Target: DUF2147 domain-containing protein from Pseudomonadota.

Target sequence: MTSLPSRLCAVACAAGLALPAFAQSMSPVGAWNTIDDETKKVKSMVRITEKDGVLSGTVEKIVDPAKQDSKCDECAGDDPRKGKPVIGMTILTDLKKESDTVWSGGKILDPNNGKSYNAKVTVIDGGRKLEMRGSILFIGRTQTWVRAE

Starting minibinder sequence: QEEEEENVSKEEVIEAAKELVKHLKGGPFGSWFSEDMFENLIKFMRKVLSDEEYEELLDWMRRELQ

Folding the sequences together gives this model.
């Protein structure tokens, strides 16, 4: 008759670091890091907010120390953003929900050249990433932004 | 990329080139979208234009955007 060997389990219940599992939002609302294509580093942070089902986005931070005082000098003369600081500027406007993951019909300003583009965003990667598409007609580019924590 | 696989005609590509030039003319280059949008347009131009048409349109765009 063999008894079950009992190994000494003197370890108290593991203080398992039970980090809470955060449910990642599939909404574009929140803070997003933009990525510089050349350096692959975070370039800026844009915060997307919602009012009455319409999304807007504001530049909260710029990483480059030399650009902290950047202004939209190239904005059109009748644009109220002309000559205003880029930090604090609303650059993304008029996004409305199109589907579970897509918001569209918006505009995004490029404060470097003062030009606006049609904007569409798609939330991907379980809410961790956002595809920002700026376009004129069928010609466009999509940037991937990473949710900031 | 989904947008780059769209079927477009020669006339649509020429119109898009003119609209992009008009949108960017007189402004700085190298902004968030403009360089990549230009590269995107070049891809469509190569797909639907002859070598002669491609070089002629590209030269025109270069002159307008100086």
């Amino acid at each position: 008759m063999t008894s079950l060997p009992s190994r000494l389990c003197a370890v108290a219940c593991a203080a398992g670091l039970a980090l809470p599992a955060f449910a990642q939002s599939m909404s574009p609302v929140g803070a997003w890091n933009t990525i510089d294509d050349e350096t692959k580093k975070v370039k800026s942070m844009v915060r997307i907010t919602e009012k009455d089902g319409v999304l807007s986005g504001t530049v909260e931070k710029i990483v480059d120390p030399a650009k902290q005082d950047s202004k939209c000098d190239e904005c059109a003369g009748d644009d109220p953003r002309k000559g205003k600081p880029v930090i604090g500027m609303t650059i993304l406007t008029d996004l409305k929900k199109e589907s579970d993951t897509v918001w569209s019909g918006g505009k995004i300003l490029d404060p470097n050249n003062g030009k606006s583009y049609n904007a569409k965003v798609t939330v991907i990667d379980g809410g961790r990433k956002l595809e920002m598409r700026g376009s004129i007609l069928f010609i466009g580019r999509t940037q991937t932004w990473v949710r900031a924590e | 990329q989904e947008e780059e696989e769209e079927n477009v005609s020669k006339e649509e590509v020429i119109e898009a080139a003119k609209e992009l030039v008009k949108h960017l003319k007189g402004g700085p280059f190298g902004s968030w979208f403009s360089e990549d949008m230009f590269e995107n347009l070049i891809k469509f131009m190569r797909k639907v234009l002859s070598d002669e048409e491609y070089e002629e349109l590209l030269d025109w765009m270069r002159r307008e955007l100086q």

All structures and binding effects described here are computed predictions, and none has been measured.

## Design 1

The starting binder, the first reference, has no reliable pose, so Phe44 in its second helix has no known partners. What does F44L do?

Prediction: The modelled interface improves, and this design becomes the reference. Leu44 packs against the target's Phe138. A smaller, flexible hydrophobic side chain may fit better here, though there is no earlier pose to compare.

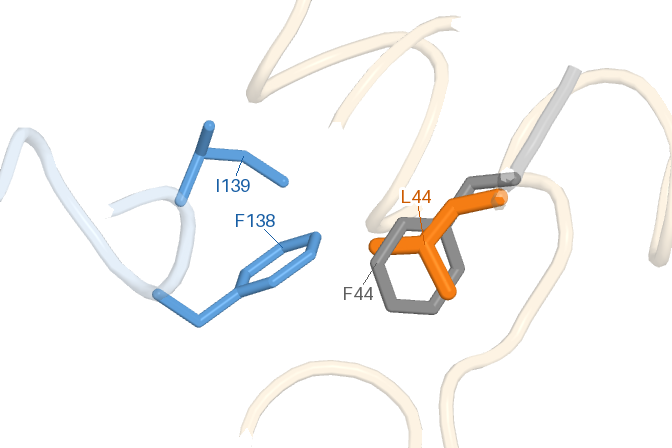
F44L near target Phe138 and Ile139, with the old side chain gray, the new one orange and target residues blue. Dashes in these pictures mark polar contacts in a single prediction; the description keeps to bonds found in a majority of the models.

## Design 2

Glu19, in the binder's first helix, rests against target Leu137. How does E19A fare?

Prediction: The modelled interface is essentially unchanged, and the reference stays. Ala19 still packs on Leu137, suggesting that this contact needs neither the charge nor the length of glutamate.

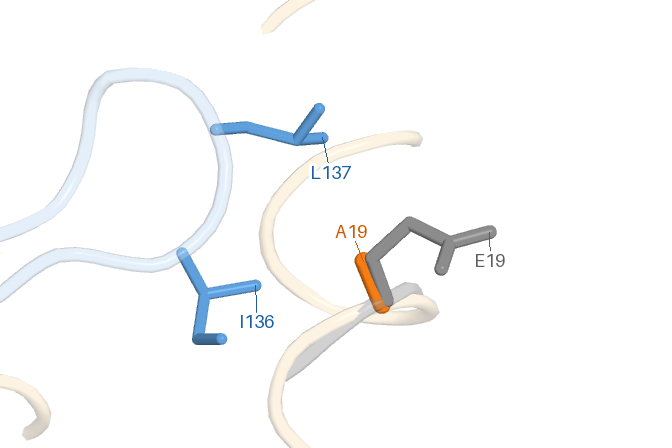
E19A beside target Ile136 and Leu137.

## Design 3

Binder Glu12, in the first helix, packs on target Phe138. Met37, in the second, lies against target Tyr117, Ser135, Ile136, Ile139 and Gly140. What follows from E12Q/M37I?

Prediction: This design is expected to be a stronger binder and becomes the reference. Gln12 keeps the Phe138 contact, while Ile37 packs on Tyr117, Gly134, Ile139 and Gly140. The binder's loop gains backbone hydrogen bonds to target Asn112 and Asn113. Compact isoleucine may seat the helix better, but neither substitution is tested alone.

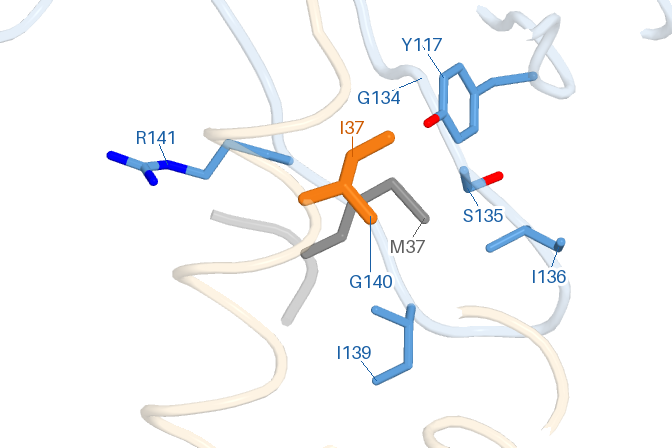
M37I among target Tyr117, Gly134, Ser135, Ile136, Ile139, Gly140 and Arg141.

## Design 4

Phe29, in the loop between these helices, only grazes target Asn113. What is the effect of F29I?

Prediction: The modelled interface improves greatly, making this the new reference. Ile29 forms a backbone hydrogen bond to Asn113, and binder Phe33 gains packing against target Ile91 and Met132. Since the new bond uses the backbone, isoleucine probably helps by shaping the loop.

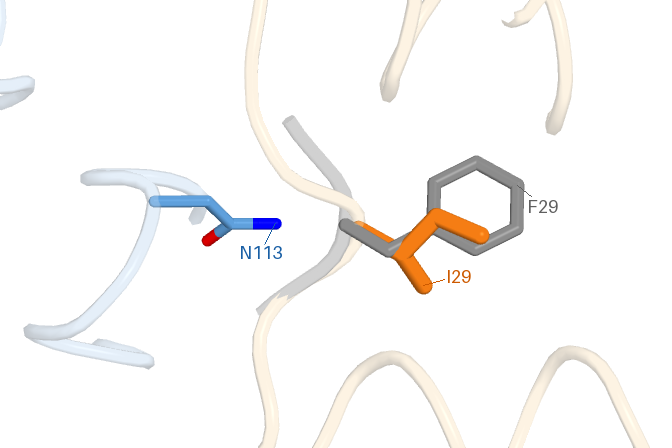
F29I next to target Asn113.

## Design 5

Binder Trp32, in the loop, packs on target Ser44, Val59, Ile62, Val86, Ile91, Asp110, Pro111 and Asn112. Its backbone hydrogen-bonds to Asp110 and Gln143. What happens with W32P?

Prediction: A much weaker binder is expected. Pro32 makes no lasting contact, and binder Pro28 and Ile29 lose their bonds to target Asn113. Proline cannot cover the same largely hydrophobic surface, and its constrained backbone, which lacks an amide hydrogen, probably distorts the loop.

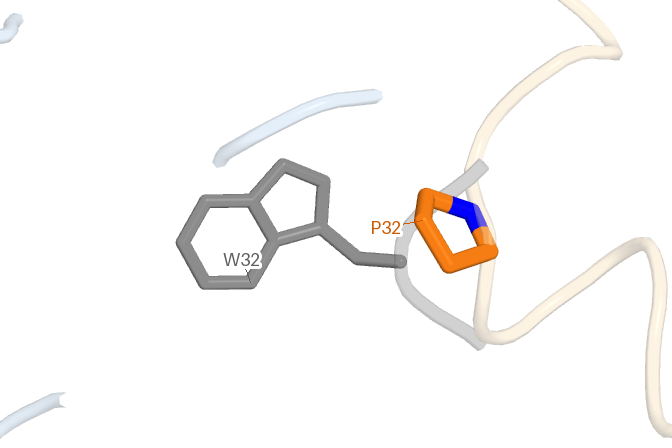
W32P, with the old binder laid onto the new pose and no target residue close enough to draw.

## Design 6

Gly27 sits in the binder's loop without steady contact with the target. How does G27H compare with the reference?

Prediction: The modelled interface deteriorates sharply. His27 hydrogen-bonds to target Glu74, Lys115 and the Asn113 backbone, but binder Trp32 loses target Val86, and Phe33 loses Ile91 and Leu109. Glycine may permit a loop shape that seats these aromatic rings, which seems to matter more than added polar bonds.

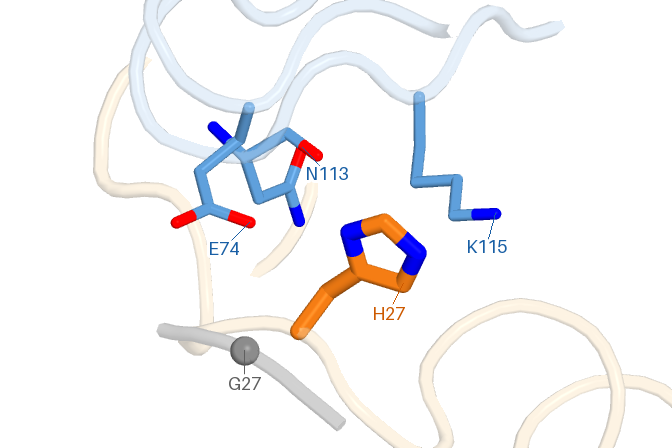
G27H with target Glu74, Asn113 and Lys115.

## Design 7

G27H/W32P replaces both the binder's contact-free glycine and its extensively packed tryptophan. What does the combination do?

Prediction: It is expected to be a far weaker binder. His27 bonds to target Glu74 and packs on Lys115, while Pro32 merely brushes Asn112. Each substitution is damaging alone, and the histidine's contacts apparently cannot replace the tryptophan's.

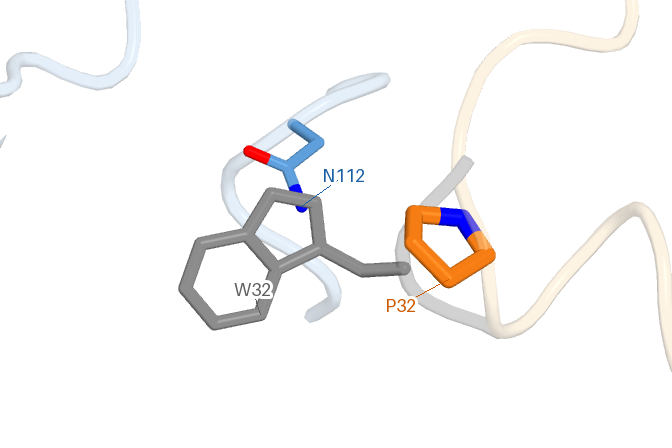
W32P near target Asn112, with the old binder laid onto the new pose.

## Design 8

Glu39, in the binder's second helix, forms a salt bridge with target Arg141. What comes of E39D?

Prediction: The modelled interface holds about level, so the reference is unchanged. The shorter Asp39 has no steady target contact. The salt bridge therefore seems to contribute little, perhaps because water competes for the charges.

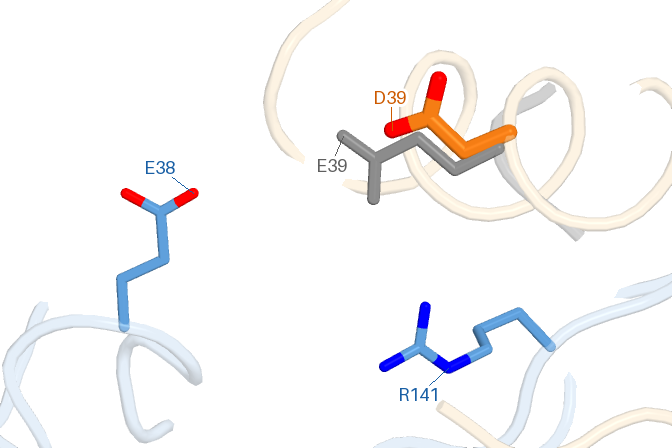
E39D near target Glu38 and Arg141.

## Design 9

Binder Ser34, at the start of the second helix, hydrogen-bonds to target Asp110, Asn113 and Tyr117, and also packs on Tyr117. How does S34A turn out?

Prediction: The modelled interface deteriorates greatly. Ala34 only skims Tyr117, and binder Pro28 and Ser31 lose backbone bonds to target Asn113 and Asn112. The serine hydroxyl probably ties together a polar network that holds the loop in place.

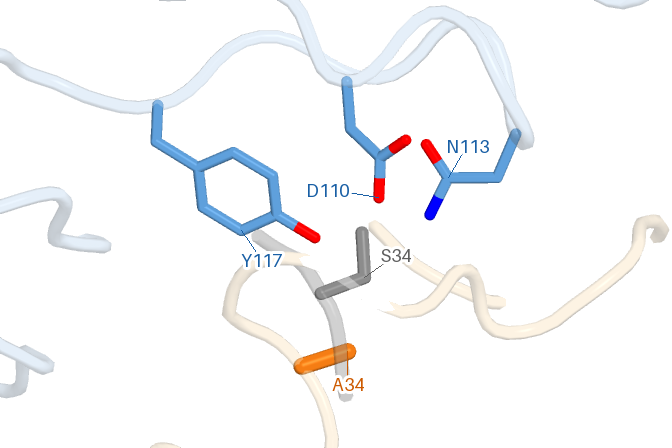
S34A beside target Asp110, Asn113 and Tyr117.

## Design 10

In the reference, binder Leu44 lightly touches target Ile139, while Trp32 lies against the patch around Ile62 and Ile91. What results from W32P/L44Y?

Prediction: A far weaker binder is expected. Tyr44 packs on target Phe138 and Ile139, but Pro32 has no steady partner. W32P alone is enough for a large loss, so the tyrosine's own effect remains unclear.

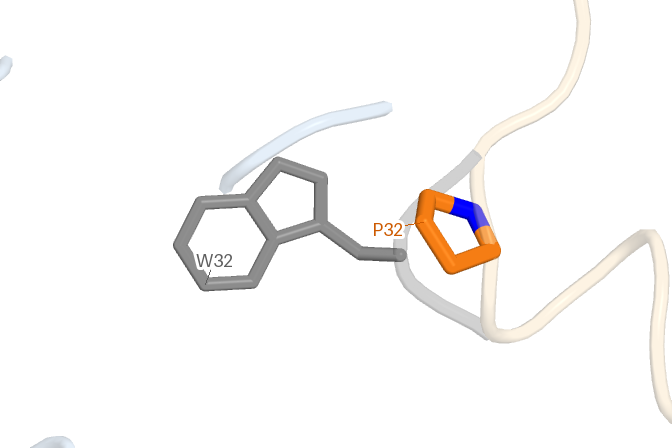
W32P, with the old binder laid onto the new pose and no target residue within drawing range.

## Design 11

W32P/E39R changes the binder's packed loop tryptophan and reverses the charge that pairs with target Arg141. How does the interface respond?

Prediction: The modelled interface deteriorates severely. Neither Pro32 nor Arg39 keeps a steady contact, and loop bonds to target Asn112 and Asn113 disappear. Arg39 might be repelled by Arg141, but losing the tryptophan could account for the result by itself.

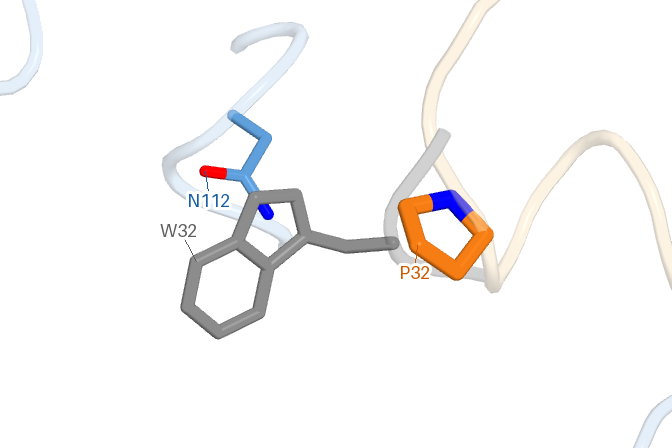
W32P and target Asn112, with the old binder laid onto the new pose.

## Design 12

Binder Leu24, late in the first helix, has only glancing contact with target Asn113, Lys115 and Tyr117. What does L24G do?

Prediction: The design is expected to be a much weaker binder. Gly24 makes no steady contact, and binder Pro28 loses its hold on target Glu74 and Asn113. Leucine may support the helix and loop from within the binder, whereas glycine removes packing and tends to destabilize helices.

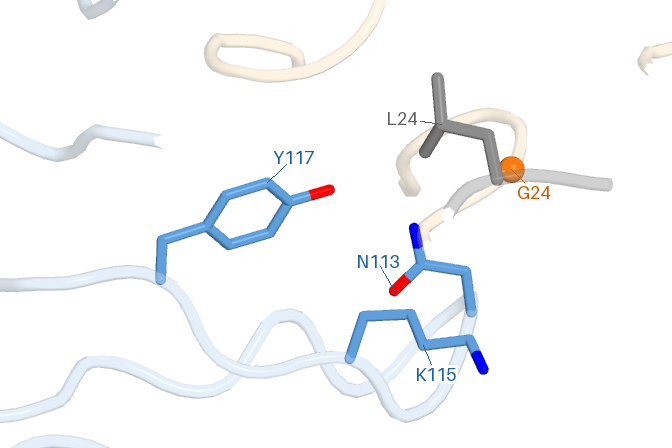
L24G near target Asn113, Lys115 and Tyr117.

## Design 13

Ala16, in the binder's first helix, packs on target Ile139. What is the outcome of A16L?

Prediction: The modelled interface deteriorates markedly, by a wide margin. Leu16 reaches target Leu137 and Phe138 as well as Ile139, yet binder Trp32 loses target Ser44 and Ile62, and Ile29 loses its Asn113 bond. The added bulk probably shifts the binder and unseats its loop.

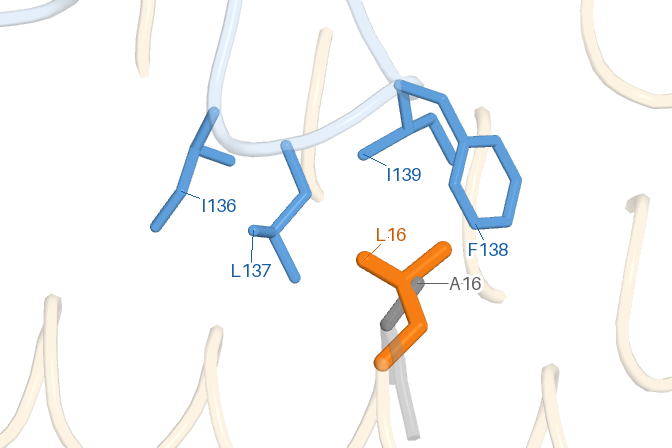
A16L among target Ile136, Leu137, Phe138 and Ile139.

## Design 14

Leu41, in the binder's second helix, also packs on target Ile139. How does L41Y perform?

Prediction: A weaker binder is expected. Tyr41 retains the Ile139 contact, but binder Phe33 loses target Ile91 and Met132, and Ser34 no longer packs on Tyr117. The larger ring may nudge the helix out of position.

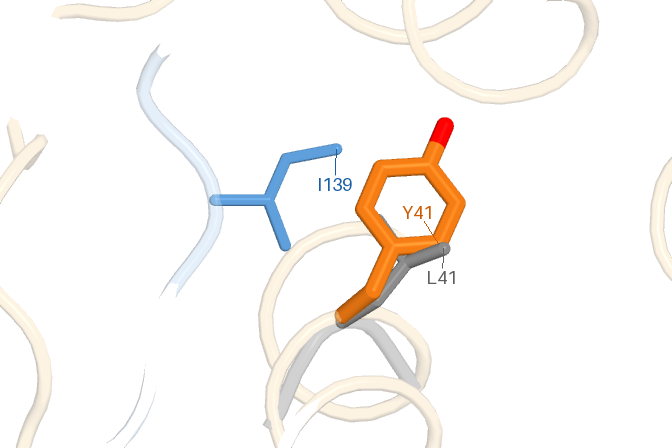
L41Y against target Ile139.

## Design 15

W32P/L41A alters the binder's tryptophan beside target Ile91 and its leucine on target Ile139. Where does this leave the design?

Prediction: The modelled interface deteriorates greatly. Ala41 still packs on Ile139, but Pro32 has no stable contact, and loop bonds to target Asn112 and Asn113 are lost. This resembles W32P alone and says little about alanine at position 41.

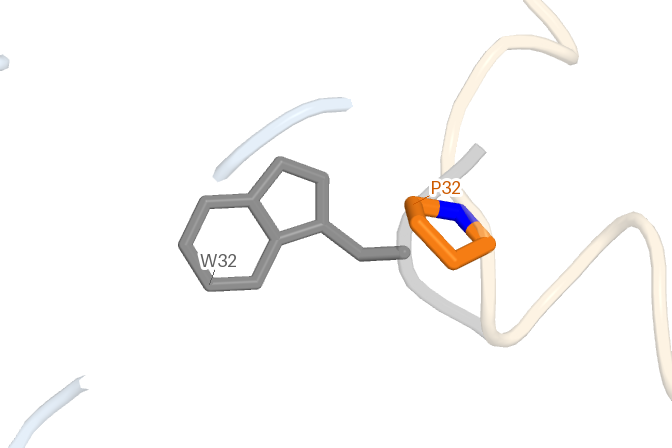
W32P, with the old binder laid onto the new pose and no target residue near enough to show.

## Design 16

The backbone of binder Ile29 hydrogen-bonds to target Asn113. What happens with I29W?

Prediction: This is expected to be a far weaker binder. Trp29 keeps the bond, but binder Pro28 loses its own to Asn113, His23 loses its bond to target Ser116, and Ala16 leaves Ile139. Both phenylalanine and tryptophan trail isoleucine here, suggesting that aromatic bulk disturbs the loop.

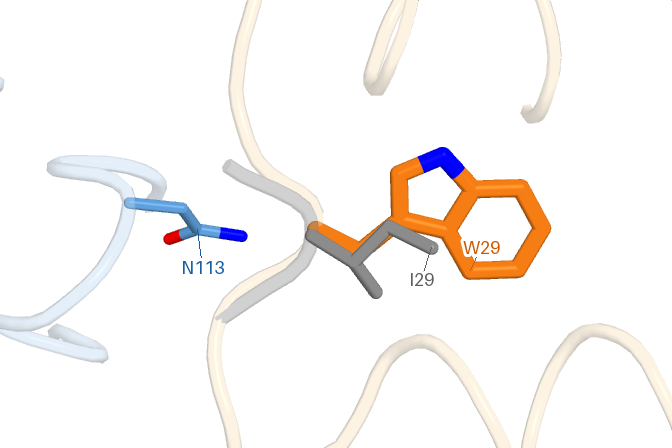
I29W next to target Asn113.

## Design 17

His23, in the binder's first helix, packs on target Lys115, Tyr117 and Ile136. Its side chain hydrogen-bonds to the Ser116 backbone, and its backbone to Lys115. What does H23T bring?

Prediction: The modelled interface deteriorates steeply. Thr23 keeps the backbone bond and the Ile136 contact but loses the rest. Threonine is probably too short to reach the target strand's backbone and lacks a ring to lay against Tyr117.

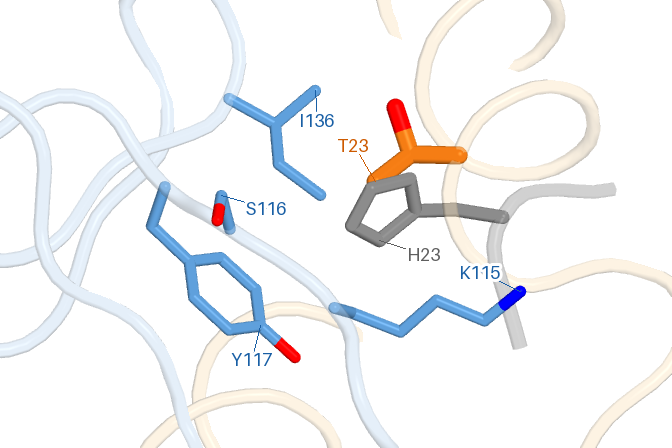
H23T with target Lys115, Ser116, Tyr117 and Ile136.

## Design 18

Binder Gln12, in the first helix, now only brushes target Phe138. How does Q12N fare?

Prediction: The modelled interface is much the same, and the reference stays. Asn12 packs on Phe138, so this peripheral position seems to accept either length of amide side chain.

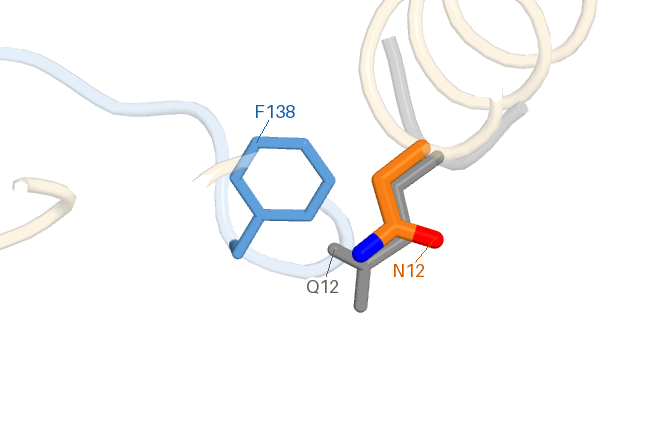
Q12N beside target Phe138.

## Design 19

Gly30, in the binder's loop, grazes target Asp110, Asn112 and Asn113, while Ser34 hydrogen-bonds to Asp110, Asn113 and Tyr117. What follows from G30S/S34A?

Prediction: A much weaker binder is expected. Ser30 only skims Asn112 and Asn113, and Ala34 makes none of the old hydrogen bonds. The new serine apparently cannot stand in for the lost one. S34A alone causes a large loss, leaving the effect of G30S unresolved.

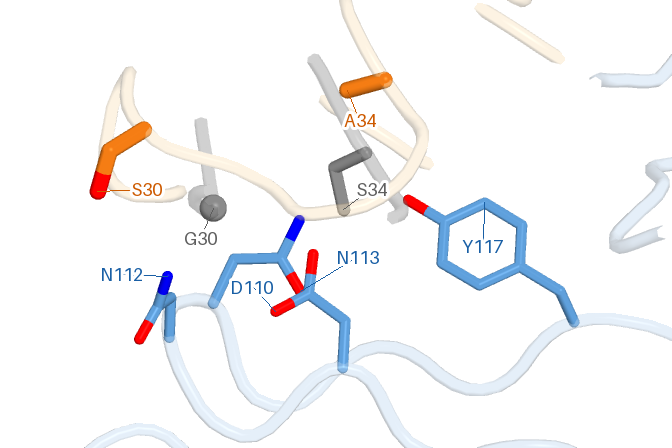
G30S/S34A near target Asp110, Asn112, Asn113 and Tyr117.

## What the predictions favor

The best design is Design 4, which carries E12Q/F29I/M37I/F44L. It has a confidently modelled interface and is expected to be a far stronger binder than the start.

Final sequence: QEEEEENVSKEQVIEAAKELVKHLKGGPIGSWFSEDIFENLIKLMRKVLSDEEYEELLDWMRRELQ

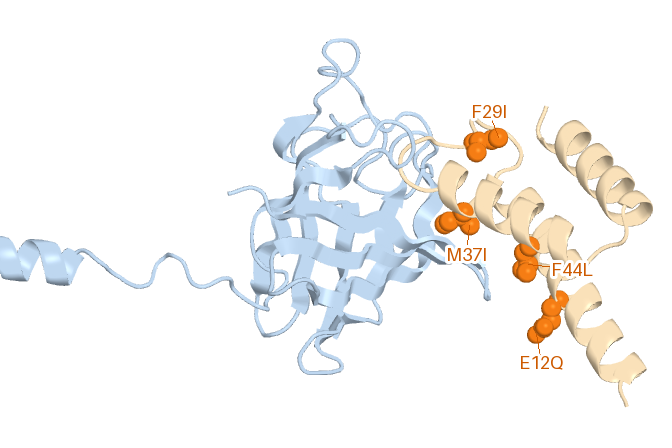
The final complex, with the target pale blue, the binder pale orange and side chains that differ from the start as orange spheres.

The predictions favor an interface centered on the binder's loop. Trp32 covers the largely hydrophobic target surface around Val59, Ile62, Val86 and Ile91. Phe33, never substituted, packs among target Ile91, Ile108, Leu109, Met132 and Trp145. Beside these rings, the small hydroxyl side chain of Ser34 bonds to target Asp110, Asn113 and Tyr117, and His23 offers both a ring and a hydrogen bond to the strand from Lys115 to Tyr117. Gly27, Ile29 and Leu24 appear to maintain the shape that presents these groups.

Around target Ile139, the models favor modest aliphatic side chains on the binder: Ala16, Leu41 and Leu44, along with Ile37, whose separate contribution is unknown. Binder positions 12, 19 and 39 tolerate the individual substitutions tried.

The predictions argue against proline at binder position 32, aromatic rings at 29, added bulk at 16, 27 or 41, and trimming the side chains at 23, 24 or 34. New local contacts do not pay off in these models when the loop's aromatic packing or hydrogen bonds are lost along the way.